# Tuning a helical minibinder against a bacterial nucleotidyltransferase domain

A proline marks this binding site, sitting where a loop runs into a strand, with aspartates nearby and a hydrophobic helix face leading into the loop. The target is a bacterial nucleotidyltransferase domain-containing protein, or possibly one domain of it, and the binder is an 88-residue minibinder.

Target sequence: MKSQVKGAEKVPKIALDALTQILRHVQPERVILFGSWARGEAGPDSDLDLLVVLPFEGPRHQVAITLLMALADLPVPKDLIVLRPEEWERDKNLPGTVAYPAAHEGVVIYAT

Starting binder: MELSREERERAREAVEVMREILRELERLGLASKEELAEQWELVAAMSKADGRNDAGEKRFVRFLQNYAQRDPSMKRLYKRLLELMLEV

A model of the two together, with the target as the first chain:
């Protein structure tokens, strides 16, 4: 029935600020907030955990660097995961993958 | 599995960038002596390791993110470190 992760009642402002910057640089299919910010347990020093699903050509690390630099002015530590759509579909229900916690504990903050 | 020669070279280069970051923080007066001492010990441990130290690298990046936006030189060094650490 439900594989969807229940999120916080409100998406934190810092996550929406991050989303705004991501959308200025790429056109993702999905952005998911997970970890302590998604659970409403975060403090100022907690990692902002984001998973971004988008098609891209070339090396994953170049997309990750582009997005991390776009987020550099946000005043929190960041942990960014970049997946292709086929990787997300393959891994989202497979325990032990990076996608699994996001799929089952995360809050979808953007989807097309 | 052992790191390739190219991966070992990138790891050594990343340690050198970490040292440059710590010298720049000292020059700019941004981090406390205690924070810098902790990070110098972390970098020394990573430099003598035979291979990548993912946990140490994450700790250093976490520390660096507190300073990356404070000065253009710190943003430049942050980007350089990310390039070395995230390259496939």
């Amino acid at each position: 029935m439900k594989s969807q992760v229940k999120g916080a009642e409100k998406v934190p402002k810092i996550a929406l600020d991050a989303l705004t910057q991501i959308l200025r640089h790429v056109q993702p299919e999905r952005v998911i907030l997970f970890g302590s910010w998604a659970r409403g347990e975060a403090g100022p020093d907690s990692d902002l955990d984001l998973l971004v699903v988008l098609p891209f050509e070339g090396p994953r690390h170049q997309v990750a660097i582009t997005l991390l630099m776009a987020l550099a002015d946000l005043p929190v530590p960041k942990d960014l995961i970049v997946l292709r759509p086929e990787e997300w579909e393959r891994d989202k229900n497979l325990p032990g993958t990076v996608a699994y916690p996001a799929a089952h504990e995360g809050v979808v903050i953007y989807a097309t | 599995m052992e790191l390739s020669r190219e991966e070992r070279e990138r790891a050594r280069e990343a340690v050198e960038v970490m040292r440059e970051i710590l010298r720049e923080l000292e020059r700019l007066g941004l981090a406390s002596k205690e924070e810098l001492a902790e990070q110098w010990e972390l970098v020394a441990a990573m430099s003598k390791a035979d291979g990548r130290n993912d946990a140490g690298e994450k700790r250093f990046v976490r520390f660096l993110q507190n300073y990356a936006q404070r000065d253009p030189s710190m943003k430049r060094l942050y980007k350089r470190l990310l390039e070395l650490m995230l390259e496939v």

That proline is the target's P77. At the start, binder R62 and Q65 rest against it from helix 3, with R62 also forming a salt bridge to target D47. From binder helix 4, K75 pairs with target D73, while Y78, K79 and L82 cover the target's I65, L68 and M69.

All structures and binding effects here come from modelling and scoring complexes, not from measurement. Each trial modifies the running best and is compared with it, and only improvements carry forward.

## Trial 1: Q69M

Binder Q69, on helix 3, lies against target D73. Methionine is predicted to be neutral, so the starting design stays. The new side chain also reaches target A72, but binder K75 loses its salt bridge to target D73, and these changes may cancel.

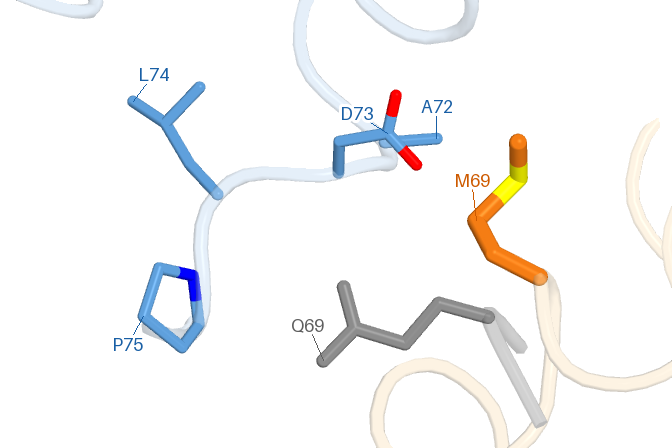
Q69M, with the old side chain in gray, the new one in orange, and target A72, D73, L74 and P75 in blue. Each close-up shows one of several predicted models, with close polar atoms joined by dashes; the description keeps to bonds found in a majority of the models.

## Trial 2: R62K

Binder R62 pairs with target D47 and leans on target P77. With lysine, predicted affinity increases, making this the running best. The salt bridge survives and the pose shifts, bringing binder Q69 to target P75 and binder K79 to target A72 and D73. The shorter cation may let both helices settle more favorably.

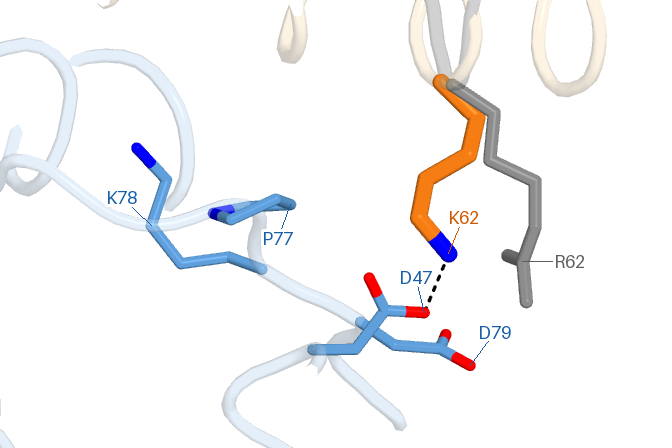
R62K near target D47, P77 and D79, with the old binder overlaid on the new pose.

## Trial 3: K79N

On helix 4, binder K79 now touches target A72 and forms a salt bridge with target D73. Asparagine is predicted to impair binding. It only grazes the alanine, and being short and uncharged, probably cannot make up for the lost ion pair.

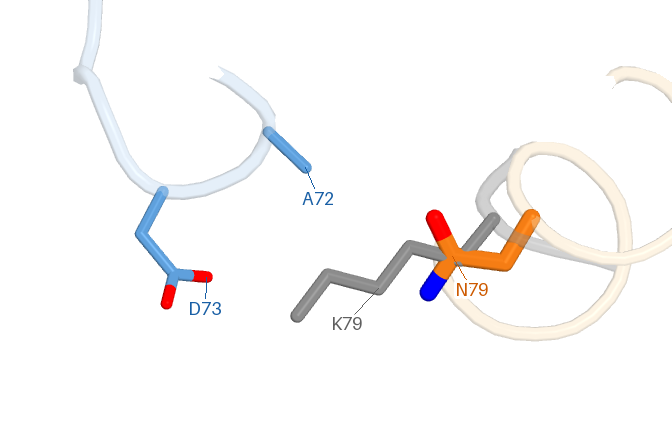
K79N beside target A72 and D73.

## Trial 4: K62R and Y78F

Binder K62 pairs with target D47, while binder Y78 rests on target A72. Together the swaps are predicted to be strongly deleterious, and no reliable pose emerges. Since arginine simply restores the starting residue, suspicion falls on the loss of the tyrosine hydroxyl, although the contacts show no role for it.

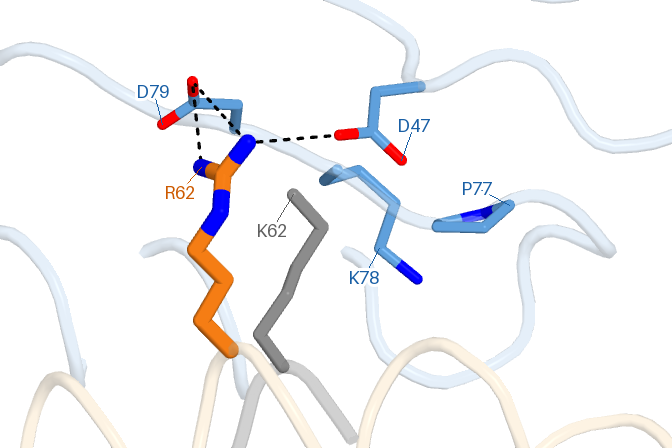
K62R with target D47, P77, K78 and D79.

## Trial 5: N66R

Binder N66, on helix 3, only brushes target P77. Predicted affinity is essentially unchanged with arginine, and the swap is not kept. The longer side chain makes the same marginal contact, apparently finding no acidic partner in this pose.

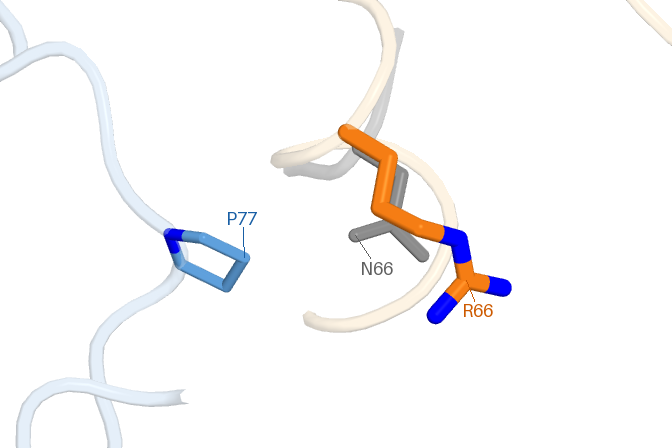
N66R next to target P77.

## Trial 6: Q65F

Binder Q65 lies along target P77 and K78 and hydrogen-bonds to the latter's backbone. Phenylalanine is predicted to impair binding severely, leaving the binder's placement uncertain. A bulky ring cannot satisfy a backbone polar group, which likely makes it a poor match for this strand.

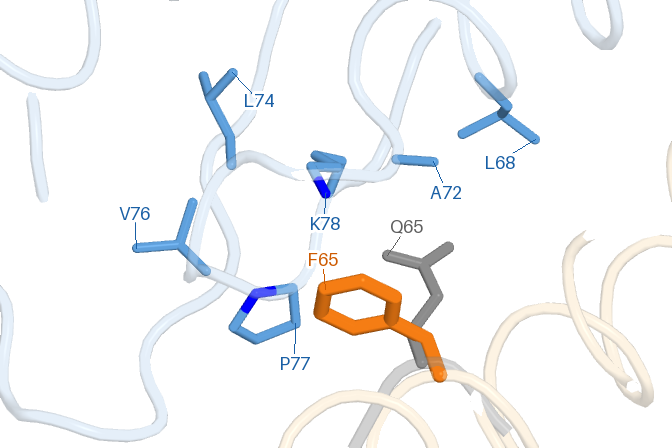
Q65F among target L68, A72, V76, P77 and K78.

## Trial 7: L82I

Binder L82, on helix 4, nestles among target I65, L68 and M69. Predicted affinity decreases sharply with isoleucine, and the complex cannot be modelled with confidence. The two residues are similarly hydrophobic, so shape is the likely issue: branching next to the backbone changes packing and suits a helix less well.

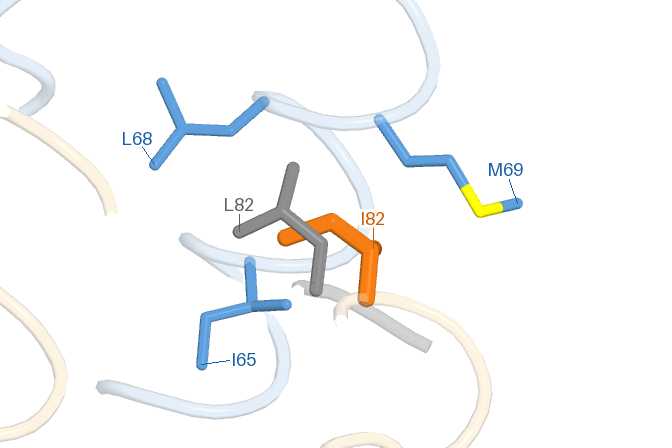
L82I facing target I65, L68 and M69.

## Trial 8: Y78I

The ring of binder Y78 sits against target A72. Isoleucine here is predicted to be highly deleterious. There is no dependable pose to inspect, but a short, branched side chain may be unable to cover the surface that tyrosine reaches.

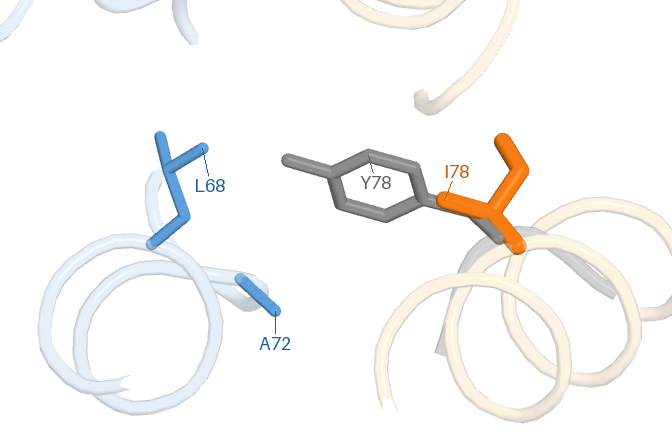
Y78I near target L68 and A72, with the variant overlaid on the earlier pose.

## Trial 9: L82H and E87N

Binder L82 contacts target I65, L68 and M69, and binder E87, in the terminal loop, has a backbone hydrogen bond to target Q62. Predicted affinity decreases greatly, with no trustworthy docking. A polar histidine on a hydrophobic patch is a plausible cause, but the two swaps cannot be separated here.

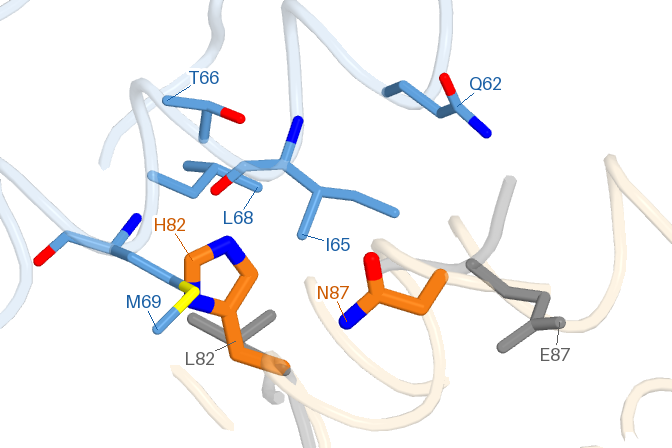
L82H and E87N near target Q62, I65, L68 and M69, with the variant overlaid on the earlier pose.

## Trial 10: M85P

Binder M85 touches target I65 from late in helix 4. Proline is predicted to impair binding heavily, and the binding mode becomes uncertain. Lacking a backbone amide hydrogen, proline probably distorts the helix that presents the neighboring leucines.

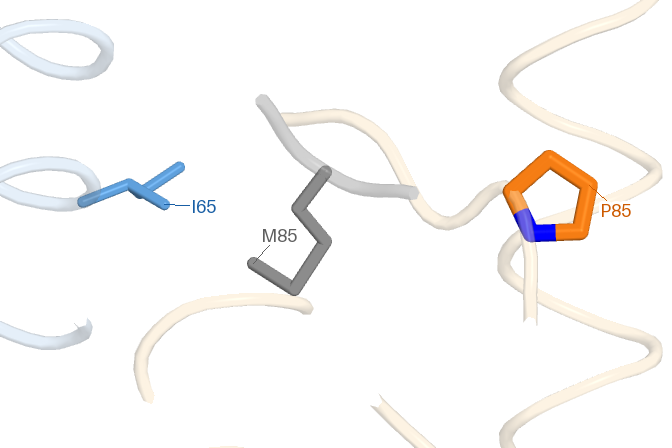
M85P beside target I65, with the variant overlaid on the earlier pose.

## Trial 11: K62Y

Binder K62 still forms its salt bridge with target D47. Tyrosine is predicted to improve binding and joins the running best. Its ring meets target L68 and D79, and it hydrogen-bonds to the backbone of target L80. Added packing with a polar anchor seems to outweigh the lost charge pair.

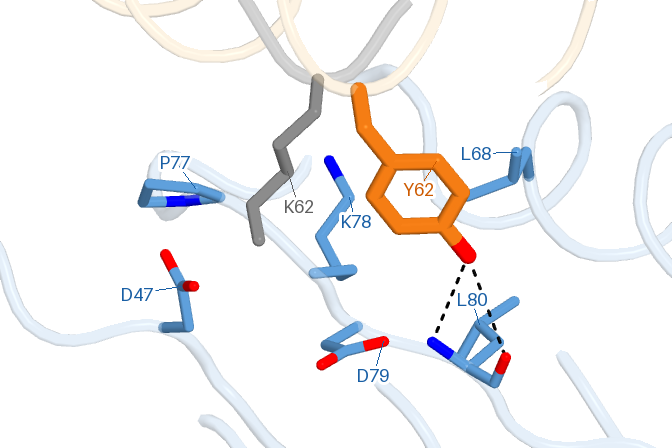
K62Y with target D47, L68, D79 and L80.

## Trial 12: L86P

Binder L86, at the end of helix 4, lies on target I65 and T66. The swap is predicted to be strongly deleterious and yields no credible pose. Proline likely both removes the leucine's packing and disturbs the last helical turn.

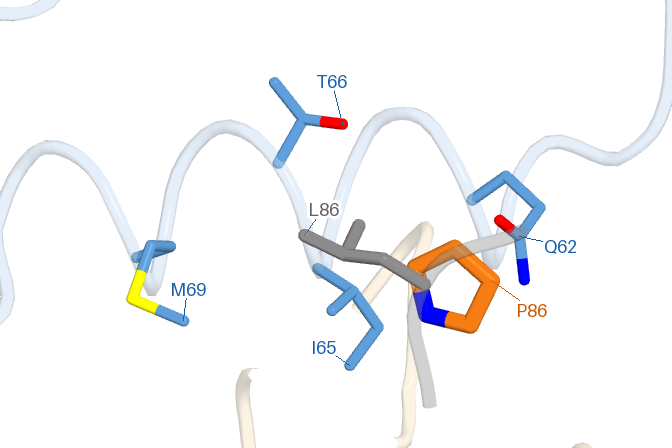
L86P near target Q62, I65, T66 and M69, with the variant overlaid on the earlier pose.

## Trial 13: L82F

Binder L82 remains seated on target I65, L68 and M69. Phenylalanine brings a large decrease in predicted affinity, and the binder cannot be placed reliably. Taken with the isoleucine result, this suggests that the patch selects for leucine's size and shape as well as its hydrophobicity.

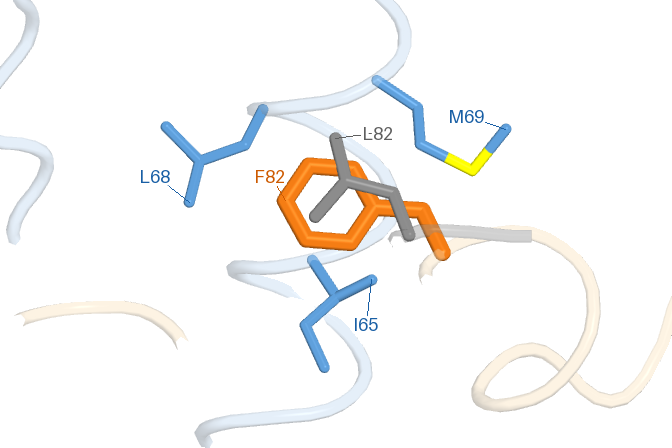
L82F facing target I65, L68 and M69.

## Trial 14: Y62F

Binder Y62 contacts target L68 and D79 and bonds to the backbone of target L80. Removing its hydroxyl is predicted to impair binding. The ring moves to target D47 and P77, while binder D54 and E57 let go of target H61. The hydrogen bond probably helps hold the tyrosine's arrangement in place.

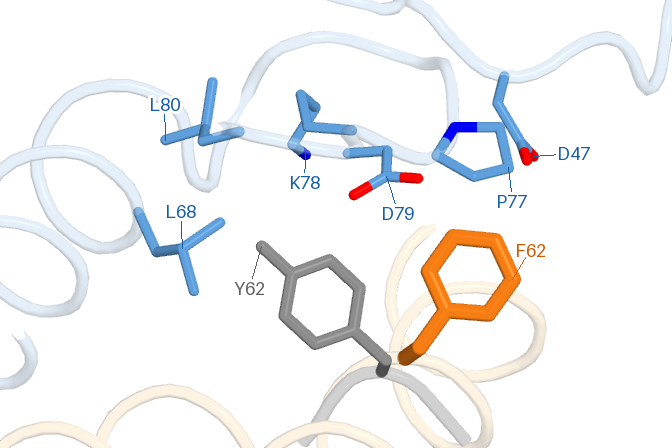
Y62F with target D47, L68, P77, D79 and L80.

## Trial 15: D54E and Y78F

Binder D54, early in helix 3, touches target H61, and binder Y78 touches target A72. The pair is predicted to impair binding greatly, with no well-defined complex. Y78F also appears in trial 4, which hints that the hydroxyl matters, but the longer glutamate could contribute too.

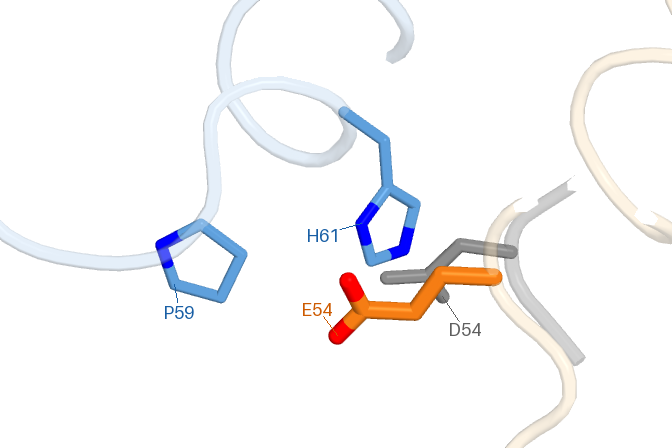
D54E beside target P59 and H61.

## Trial 16: K75S

In the running best, binder K75 on helix 4 only skims target A72 and D73. With serine, predicted affinity decreases steeply. Serine keeps a faint contact with target D73, and binder E83 comes off target M69. These small changes do not explain so large an effect.

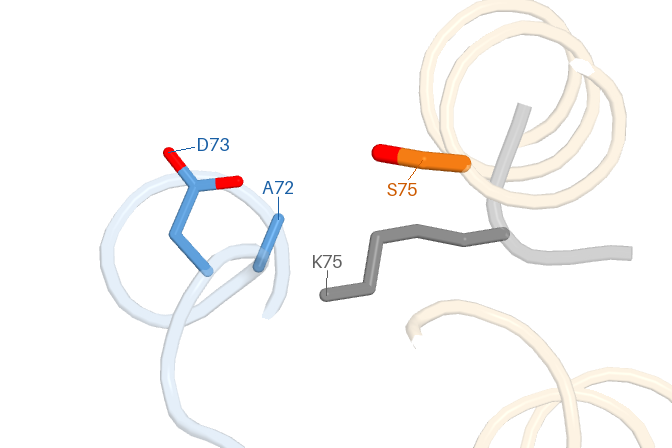
K75S near target A72 and D73.

## Trial 17: L86A

Binder L86 covers target I65 and T66. Trimming it to alanine is predicted to be highly deleterious. The position is left with just a backbone hydrogen bond to target Q62. Because alanine suits helices, lost hydrophobic packing is the likely cause, and may also account for part of the proline result.

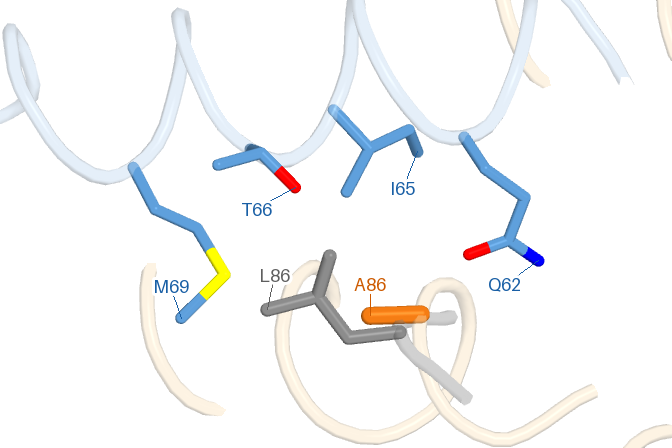
L86A with target Q62, I65, T66 and M69.

## Trial 18: Q69G

Binder Q69 now stretches along target P75, V76 and P77, hydrogen-bonding to the valine's backbone. Glycine is predicted to improve binding greatly and is carried forward.

The pose shifts, and binder G69 makes a backbone-to-backbone hydrogen bond with target A72. Binder Y78 gains target M69, binder Y62 trades its bond to target L80 for contacts with target D47 and P77, and binder D54 and E57 leave target H61. Removing the side chain probably allows a closer approach than either glutamine or methionine permits.

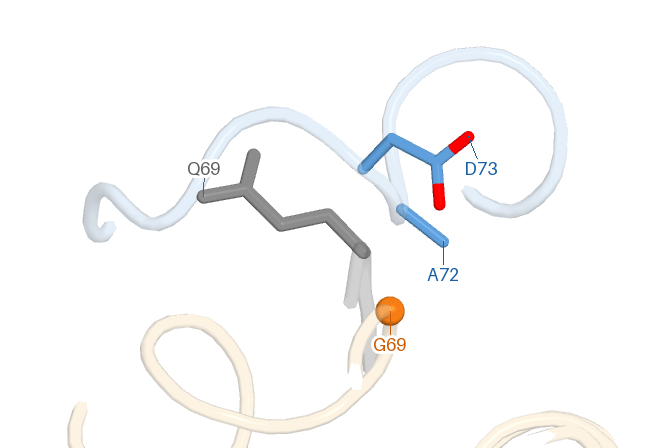
Q69G beside target A72 and D73, with the old binder overlaid on the new pose.

## Trial 19: Y62K and N66R

Binder Y62 hydrogen-bonds to target D47 and rests on target P77, while binder N66 lightly brushes target P75, V76 and P77. The double swap is predicted to be beneficial, and both changes are kept.

Binder K62 forms salt bridges with target D47 and D79, and binder R66 lies across the proline-containing loop and pairs with target D45. Neither swap is tested alone on this background, so the credit cannot be divided. Earlier, lysine ranks below tyrosine and N66R is neutral, suggesting that the shifted pose brings more of the acidic cluster within reach.

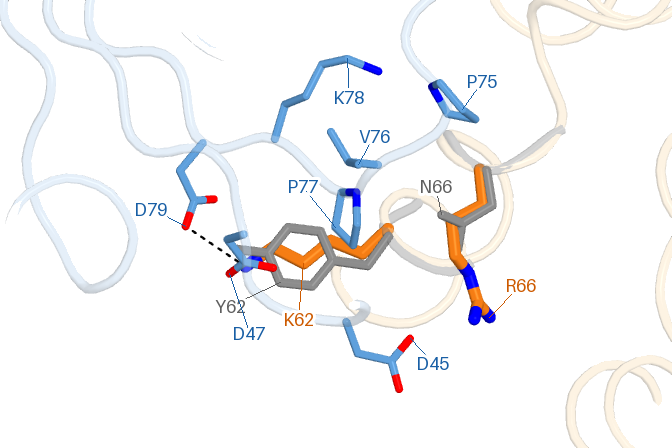
Y62K and N66R with target D45, D47, P75, V76, P77 and D79.

## The overall best design

The best design comes from trial 19 and differs from the start by R62K, N66R and Q69G. Its predicted binding is far better than the start's, and its interface is modelled with confidence.

Final binder: MELSREERERAREAVEVMREILRELERLGLASKEELAEQWELVAAMSKADGRNDAGEKRFVKFLQRYAGRDPSMKRLYKRLLELMLEV

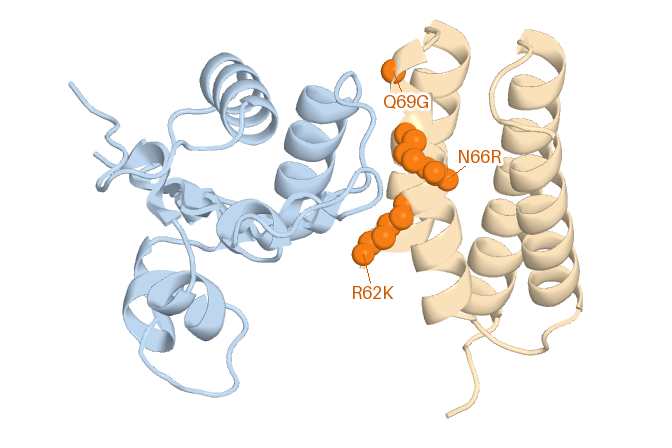
The whole final complex, with the target in pale blue, the binder in pale orange and the side chains that differ from the start as orange spheres.

## What this target wants from a binder

On binder helix 3, the predictions favor long, positively charged side chains at 62 and 66, which lie over target P77 and pair with target D45, D47 and D79. That preference goes with glycine at binder position 69, whose backbone meets target A72. With glutamine there, tyrosine is preferred at 62, so a residue is worth retesting after the pose moves. Binder position 65 favors glutamine, which bonds to the backbone of target K78, over a nonpolar ring.

On binder helix 4, the predictions favor leucines at 82 and 86 for the hydrophobic face around target I65, tyrosine at 78 over target M69 and A72, and lysines at 75 and 79 near target D73 and M69. The swaps to avoid are prolines in this helix, short neutral replacements for those lysines, and changes to the size or shape of the packing residues, even one as conservative as L82I.